The target is a winged helix family transcriptional regulator from Enterobacter.

Target sequence: MEHVKSELYGYKIGKNLLYHVSGSAILNIDNVQHRDRSQRVCIRLRKTMAVLLEYLLSHAEKGLISDTELISKIWEENGLKGSSARLWQVMSALKKKIDDAGCEQDVIFRVNGEGYMLRETLISALYQSSEPHGLQMSYKKYDAR

Starting binder sequence: MEEEIEVIVVIETKKGGYVVKEFKGTKKEVYEFMKKEIEEAKKDYKEIEGFKAILKNYNKKVLKIIRELLEKLLQ

This is the structural model for those sequences.
């Protein structure tokens, strides 16, 4: 039996955004069934912001992620000096980029004095297979009748 | 009950560009959508670096349909 490996491609964020992990890019999804066309958006993230977003997305179901954890994982474990002020600055810029990309709902929430959390119901991980034609699947148990 | 297929098509273009479109419809409608997008991409870009179809919900019937369509369109 041949092993099929699935690799993380990115995340769907809300109705209309796609984050491509290896490209560090926030993309808008054009819904061709609407006549009003938004401008094509491709926002590439700088390294620290990409690491932050990817950490948040990969831990979306965890709930609250503390400021201390984020400072440690995003800065200090990457050889950078972190602080609450730096976390706040990068997070604020990230939220603005998500908003500028046209996200229709708030995805990242501040919990004052504690940390941040994502609205996990808006986040879908997207995986790619190693098949030649690049078929990719979102893994979800589907129990429809 | 009509089986609706929801697909996100990602076309990766030369020099790192992206064309990302979403479509929902029947098997026939998705096939025509994907065929049109592939033809337009080939016309607008001399070389595309990748063409990917992302299914938003896993379903064995839907997966088989999309796989068959891709094999026809990308051969």
């Amino acid at each position: 039996m041949e092993h099929v490996k699935s690799e993380l491609y990115g995340y769907k964020i809300g109705k209309n955004l796609l984050y491509h992990v290896s490209g560090s890019a926030i993309l808008n999804i054009d819904n061709v069934q609407h006549r009003d066309r938004s401008q094509r958006v491709c926002i590439r993230l700088r390294k620290t912001m990409a690491v932050l977003l990817e950490y948040l997305l990969s831990h979306a179901e965890k709930g609250l992620i503390s400021d201390t954890e984020l400072i440690s994982k995003i800065w200090e474990e990457n050889g950078l000096k972190g602080s609450s002020a730096r976390l706040w600055q990068v997070m604020s810029a990230l939220k603005k980029k998500i908003d500028d990309a046209g996200c229709e709902q708030d995805v990242i929430f501040r919990v004052n004095g504690e940390g941040y959390m994502l609205r996990e119901t808006l986040i879908s991980a997207l995986y790619q297979s190693s098949e030649p034609h690049g078929l990719q699947m979102s893994y979800k148990k589907y129990d429809a009748r | 009950m009509e089986e609706e297929i929801e697909v996100i098509v990602v076309i990766e273009t030369k020099k790192g560009g992206y064309v990302v479109k979403e479509f929902k419809g029947t098997k026939k409608e998705v096939y025509e959508f994907m065929k049109k997008e592939i033809e337009e991409a080939k016309k607008d870009y001399k070389e595309i670096e990748g063409f990917k179809a992302i299914l938003k919900n896993y379903n064995k019937k839907v997966l088989k349909i999309i796989r068959e369509l891709l094999e026809k369109l990308l051969q």

All structures and outcomes described here are computed predictions, and none is an experimental measurement.

Predicted affinity for the V10→T mutant goes down. In the binder's first strand, valine only grazes target Y9 and L18. Threonine hydrogen-bonds to Y9, but binder E12 loses its own bond to that tyrosine, and binder Y18 loses contact with target A25 and C42. The hydroxyl seems to trade one bond for another at some cost in packing. The starting design remains the baseline, the best design so far.

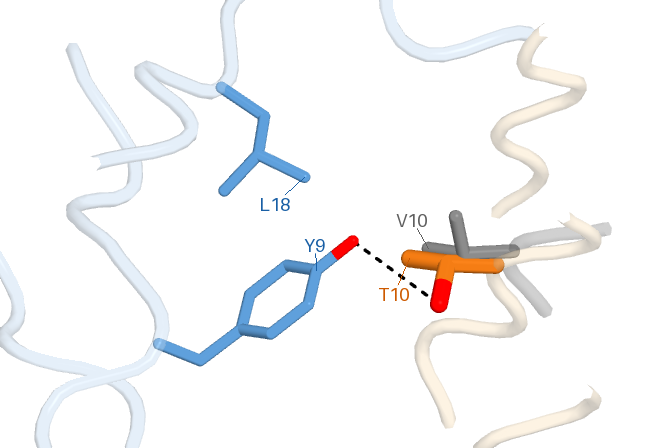
V10→T beside target Y9 and L18, with the old side chain in gray, the new one in orange and target residues in blue. Throughout, dashed lines are the polar contacts of just the one model drawn; a bond that most other predictions lack is treated as absent in the text.

The binder is changed by K56→E and E71→K, and what follows for predicted binding is enhancement. Loop residue K56 holds a positive charge close to target K12, whereas glutamate keeps the contact and forms a salt bridge. Position 71, in the second helix, has no steady target contact in either form. Replacing repulsion with attraction is the likely explanation, although the changes are not tested separately. Both enter the baseline.

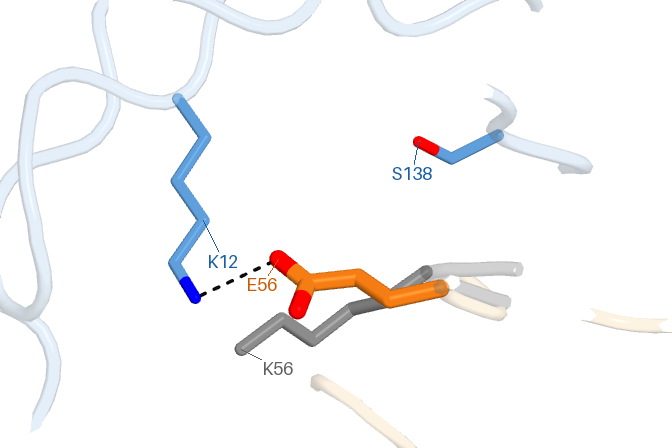
K56→E with target K12 and S138.

What the I54→G mutant does to modelled binding, relative to the baseline, is reduce it sharply. In the binder's third strand, isoleucine rests against target Y9, L126 and Q136. With glycine, no reliable complex emerges. Glycine removes the nonpolar side chain and favors strands poorly, and either effect could contribute.

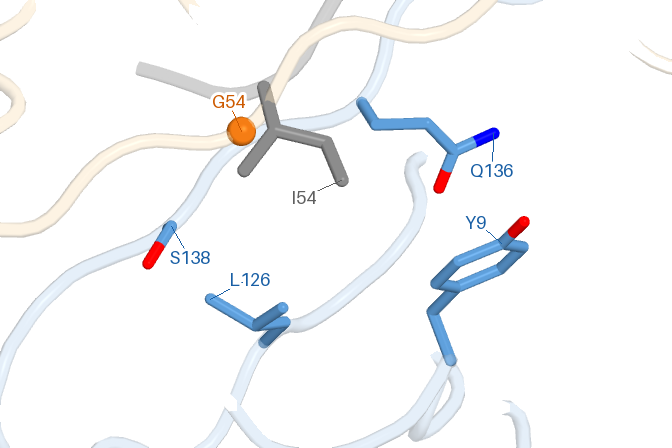
I54→G laid onto the earlier design's pose, with target Y9, L126, Q136 and S138.

In terms of predicted binding, combining I8→E, V10→Q, Y45→Q and E56→S is a long step backward from the baseline. The binder can no longer be placed with confidence. Beforehand, its first-strand residues I8 and V10 touch target K12 and Y9 respectively, E56 pairs with K12, and Y45 in the first helix has no steady target contact. The mutant makes two nonpolar contact positions polar and removes a salt bridge, so no single cause can be assigned.

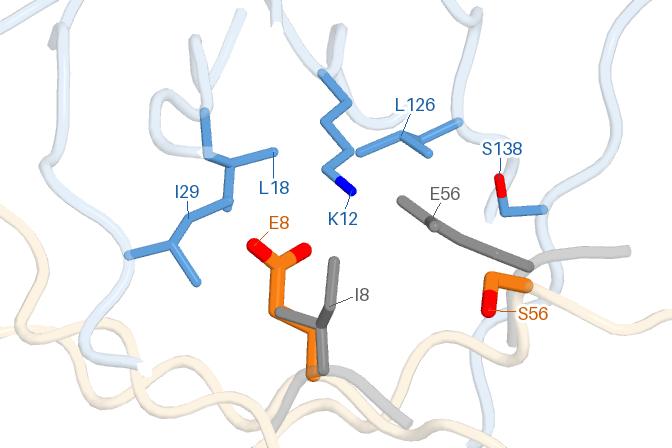
E56→S and I8→E laid onto the earlier design's pose, with target K12, L18, I29, L126 and S138.

Computed affinity for the mutant carrying F23→W, K52→N and R67→M goes down. Tryptophan in the second strand fails to keep phenylalanine's contacts with target V32 and Q33, and neighboring binder K24 loses its backbone bond to Q33. In the third strand, N52 stays against target Y9 and adds hydrogen bonds to Q128 and S138. In the second helix, M67 touches target M137 but gives up arginine's salt bridge with E131. The new contacts apparently do not repay the losses.

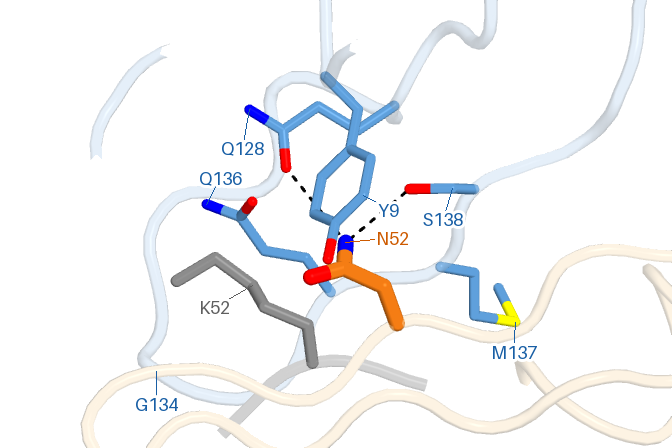
K52→N with target Y9, Q128, G134, Q136, M137 and S138.

The binder is changed by I54→A, and the predicted result is severe impairment. Again no dependable binding arrangement is found. Alanine lacks glycine's unusual flexibility, so the two results together suggest a need for isoleucine's branched, nonpolar bulk against target Y9 and L126.

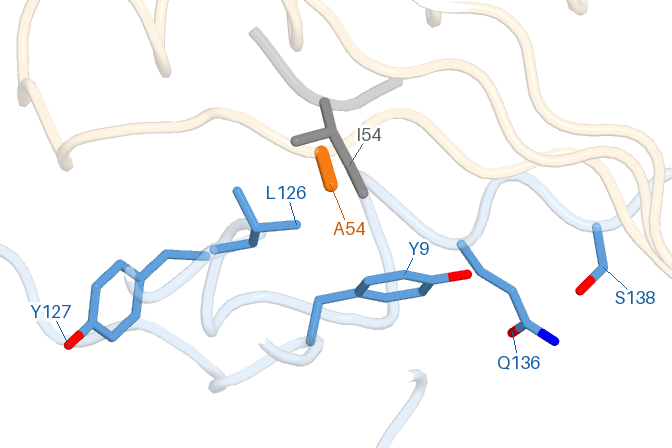
I54→A with target Y9, L126, Y127, Q136 and S138.

What E22→Q does to predicted binding is improve it. In the second strand, glutamate forms a salt bridge with target K12 and pairs through its backbone with D30. Glutamine gives up the salt bridge, but its backbone pairs with both D30 and V32, and binder Y18 gains a backbone bond to target R40. Better strand pairing may be worth more here than the charge pair. The change joins the baseline.

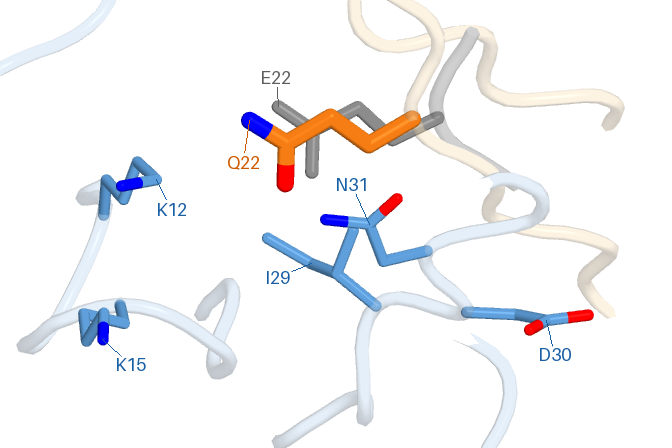
E22→Q with target K12, K15, I29, D30 and N31.

In terms of modelled binding, the set V20→A, L55→Q, Y58→E and K61→R is an improvement over the baseline. The binder settles into a different position. In its second strand, A20 loses valine's contact with target L27 but keeps I29 and the backbone pairing with D30. Third-strand residue 55 switches its backbone pairing from target S138 and K140 to Y127. Loop residue 58 leaves target Y139 and Y142, hydrogen-bonds to S6 and lies against Y127. Helix position 61 has no steady contact before or after. The new strand pairing may underlie the gain, but no one change can be credited, and all four are carried forward.

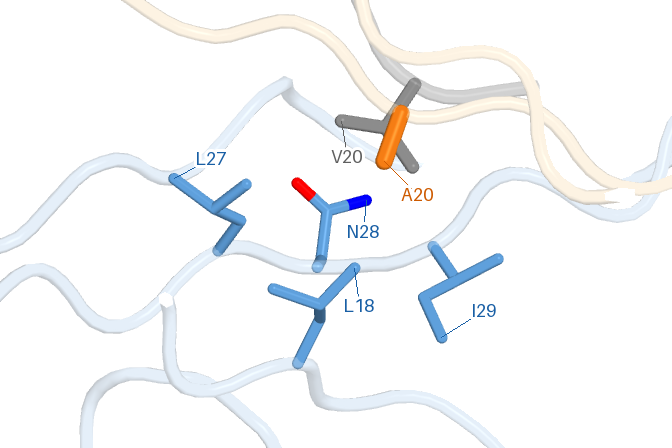
V20→A with target L18, L27, N28 and I29.

Predicted affinity for the mutant with Y18→V, F51→W, A53→M and N57→F falls steeply. The binder is displaced. Its second-strand Y18 covers target H20, A25 and L27, whereas the smaller valine only skims the surface. In the third strand, W51 loses phenylalanine's contact with target Y139, and M53 finds no steady partner. Loop residue 57 loses its backbone pairing with target A125, and binder G16 its bond to R44. The damage is probably spread over several sites.

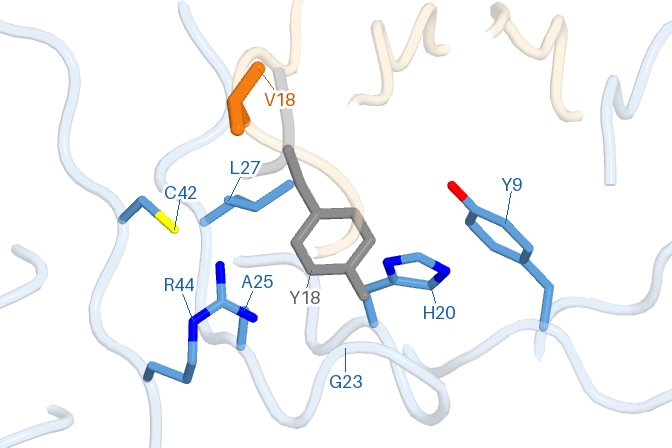
Y18→V with target Y9, H20, G23, A25, L27, C42 and R44.

The binder is changed by K21→R, F23→A, Q55→I and N57→A, and a large impairment of binding is predicted. Again it moves on the target. In the second strand, R21 leaves target V32 and sits near the like charges of R37 and R40, while A23 gives up the ring's contacts with V32 and Q33. Binder positions 55 and 57 lose their backbone pairing with target Y127 and A125. Lost packing, lost pairing and repulsion could all contribute.

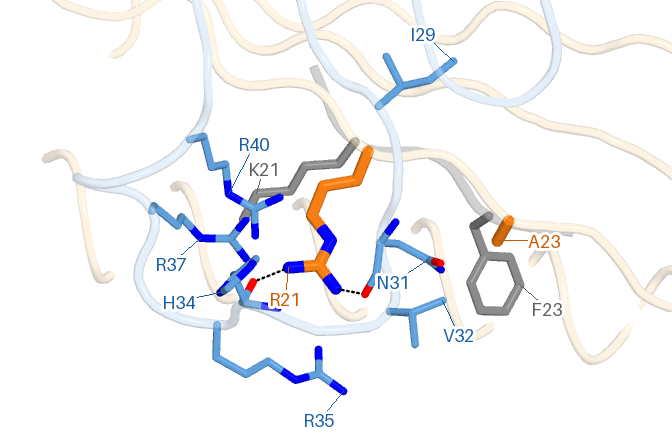
K21→R and F23→A with target I29, N31, V32, H34, R35, R37 and R40.

What F51→M, I54→P, E56→S and L70→I together do to computed binding is reduce it greatly. No trustworthy complex is obtained. In the baseline, F51 touches target Y139, I54 lies on Y9 and L126, E56 bonds to K12 and S124, and helix residue L70 has no steady contact. Proline is a natural suspect, since it lacks a backbone NH and disrupts strands, but its effect is not isolated.

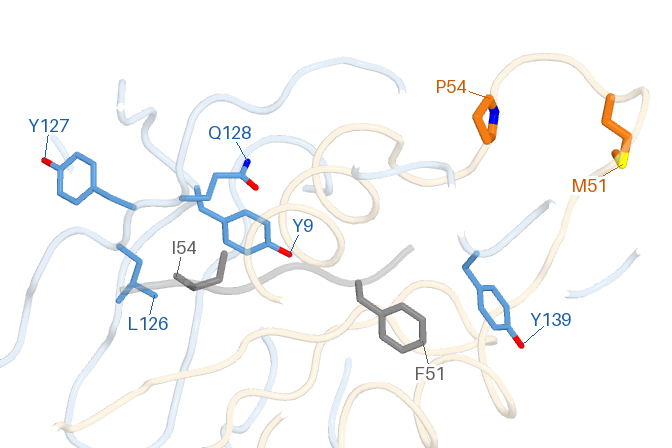
F51→M and I54→P laid onto the earlier design's pose, with target Y9, L126, Y127, Q128 and Y139.

In terms of predicted binding, the combination of K21→R, F51→M and I54→A is a step backward. Arginine keeps lysine's contact with target V32, but M51 loses Y139, and A54 reaches Y9 without reaching L126. Binder N57 also loses its pairing with target A125. A complex still forms with alanine at 54 in this background, though its reduced contact again fits a need for bulk there.

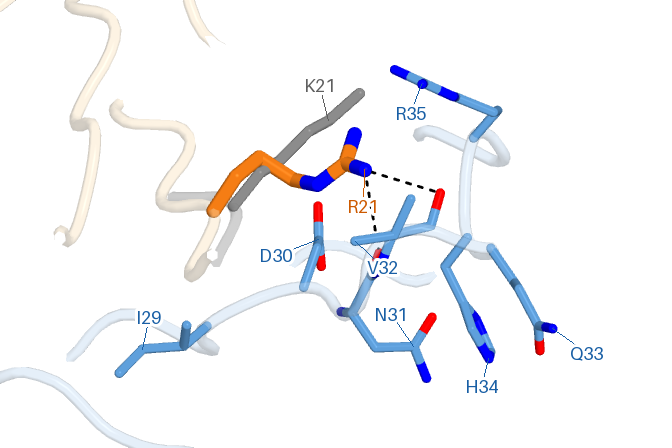
K21→R with target I29, D30, N31, V32, Q33, H34 and R35.

Expected affinity for the mutant with I48→A and E49→R goes down. Loop residue I48 leans on target Y139, which alanine scarcely reaches. At the start of the third strand, residue 49 trades a faint contact with target K140 for a faint one with Y139. Binder Q22 also loses its backbone pairing with target V32. Thinner packing may contribute, but the two changes cannot be separated.

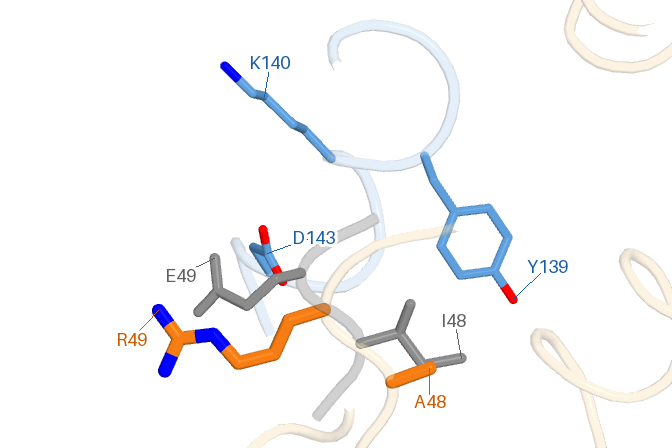
E49→R and I48→A with target Y139, K140 and D143.

The binder is changed by G17→E, and what follows for predicted binding is essentially no net effect. Glycine in the second strand only brushes target R44, while glutamate forms a salt bridge with R40. Elsewhere, binder K52 gains a hydrogen bond to target Q128, and binder E12 loses its bond to Y9. A salt bridge may add little when both partners must shed water to form it. The baseline is unchanged.

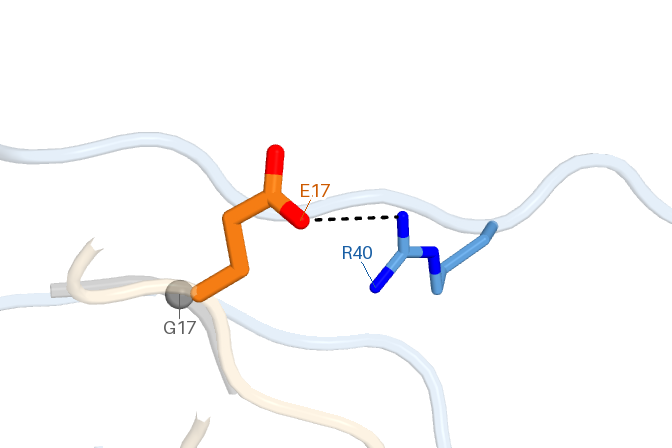
G17→E with target R40.

What K21→E does to modelled binding, relative to the baseline, is reduce it. Lysine lies against target V32. Glutamate gains a salt bridge with R40 but approaches the negative charge of target D30, and binder F23 loses its own contact with V32. The repulsion and lost packing seem to outweigh the new attraction.

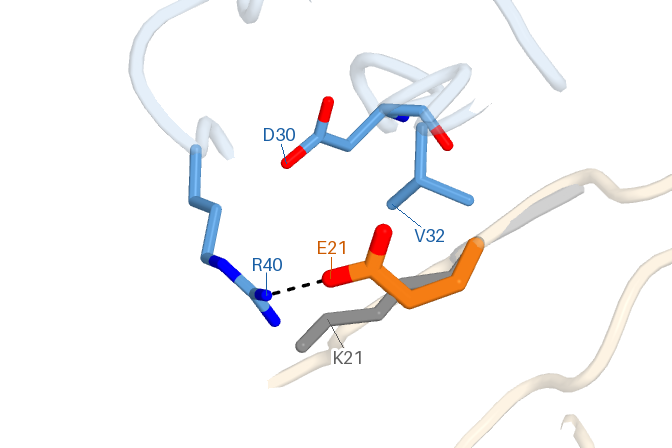
K21→E with target D30, V32 and R40.

In terms of predicted binding, G17→E with K60→L and R67→Q is an improvement over the baseline. The binder repositions. Loop residue K60 makes only glancing contact with target V4 and S6, whereas leucine nestles against S6, Y127, Q128 and S129. Helix residue 67 gives up salt bridges with target E2 and E131, and E17 merely grazes C42. Binder K21 gains a salt bridge with target D30 and Q22 a hydrogen bond to K12, while E56 loses its bridge to K12. Since G17→E alone has little effect, leucine's packing is a plausible source of the gain, though it is not isolated. All three changes are kept.

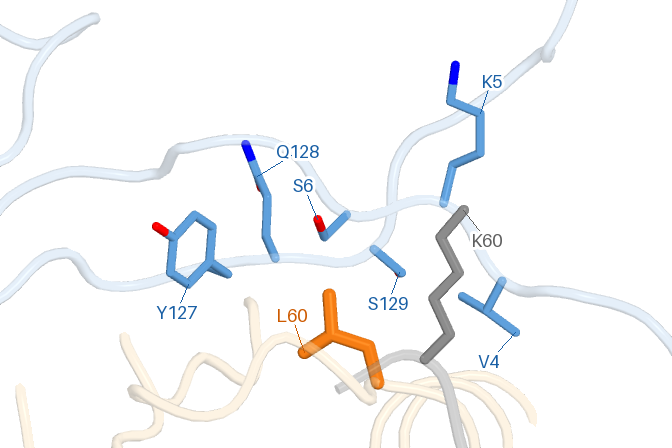
K60→L, with the old binder laid onto the new pose, beside target V4, K5, S6, Y127, Q128 and S129.

This mutant is the best design overall. It is predicted to bind far better than the starting design, and its interface is modelled with confidence.

Final binder sequence: MEEEIEVIVVIETKKGEYVAKQFKGTKKEVYEFMKKEIEEAKKDYKEIEGFKAIQENENLRVLKIIQELLKKLLQ

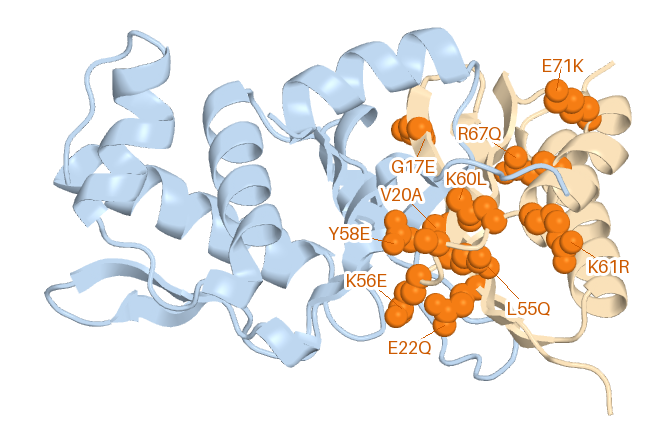
The final complex, with the target in pale blue, the binder in pale orange and side chains that differ from the start as orange spheres.

The predictions favor a binder that pairs its backbone with two stretches of this target: binder positions 20 and 22 with target D30 and V32, and position 55 with Y127. Around these pairings they favor nonpolar packing. The clearest case is a bulky, branched side chain at binder 54, against target Y9 and L126. Valine is preferred to threonine at 10. Combined changes give less direct support to tyrosine at 18 over target H20 and L27, phenylalanine at 23 over V32 and Q33, and leucine at 60 between S6 and Y127.

Charge is favored where it suits all its neighbors. Lysine does better than glutamate at binder 21, near target D30, and neutral glutamine does better than glutamate at 22. Glutamate appears preferable to lysine at 56, near target K12, although that salt bridge is absent from the final complex. The predictions argue against shrinking position 54, disturbing the paired strands, placing like charges together, and adding a hydrogen bond or salt bridge at the expense of existing packing.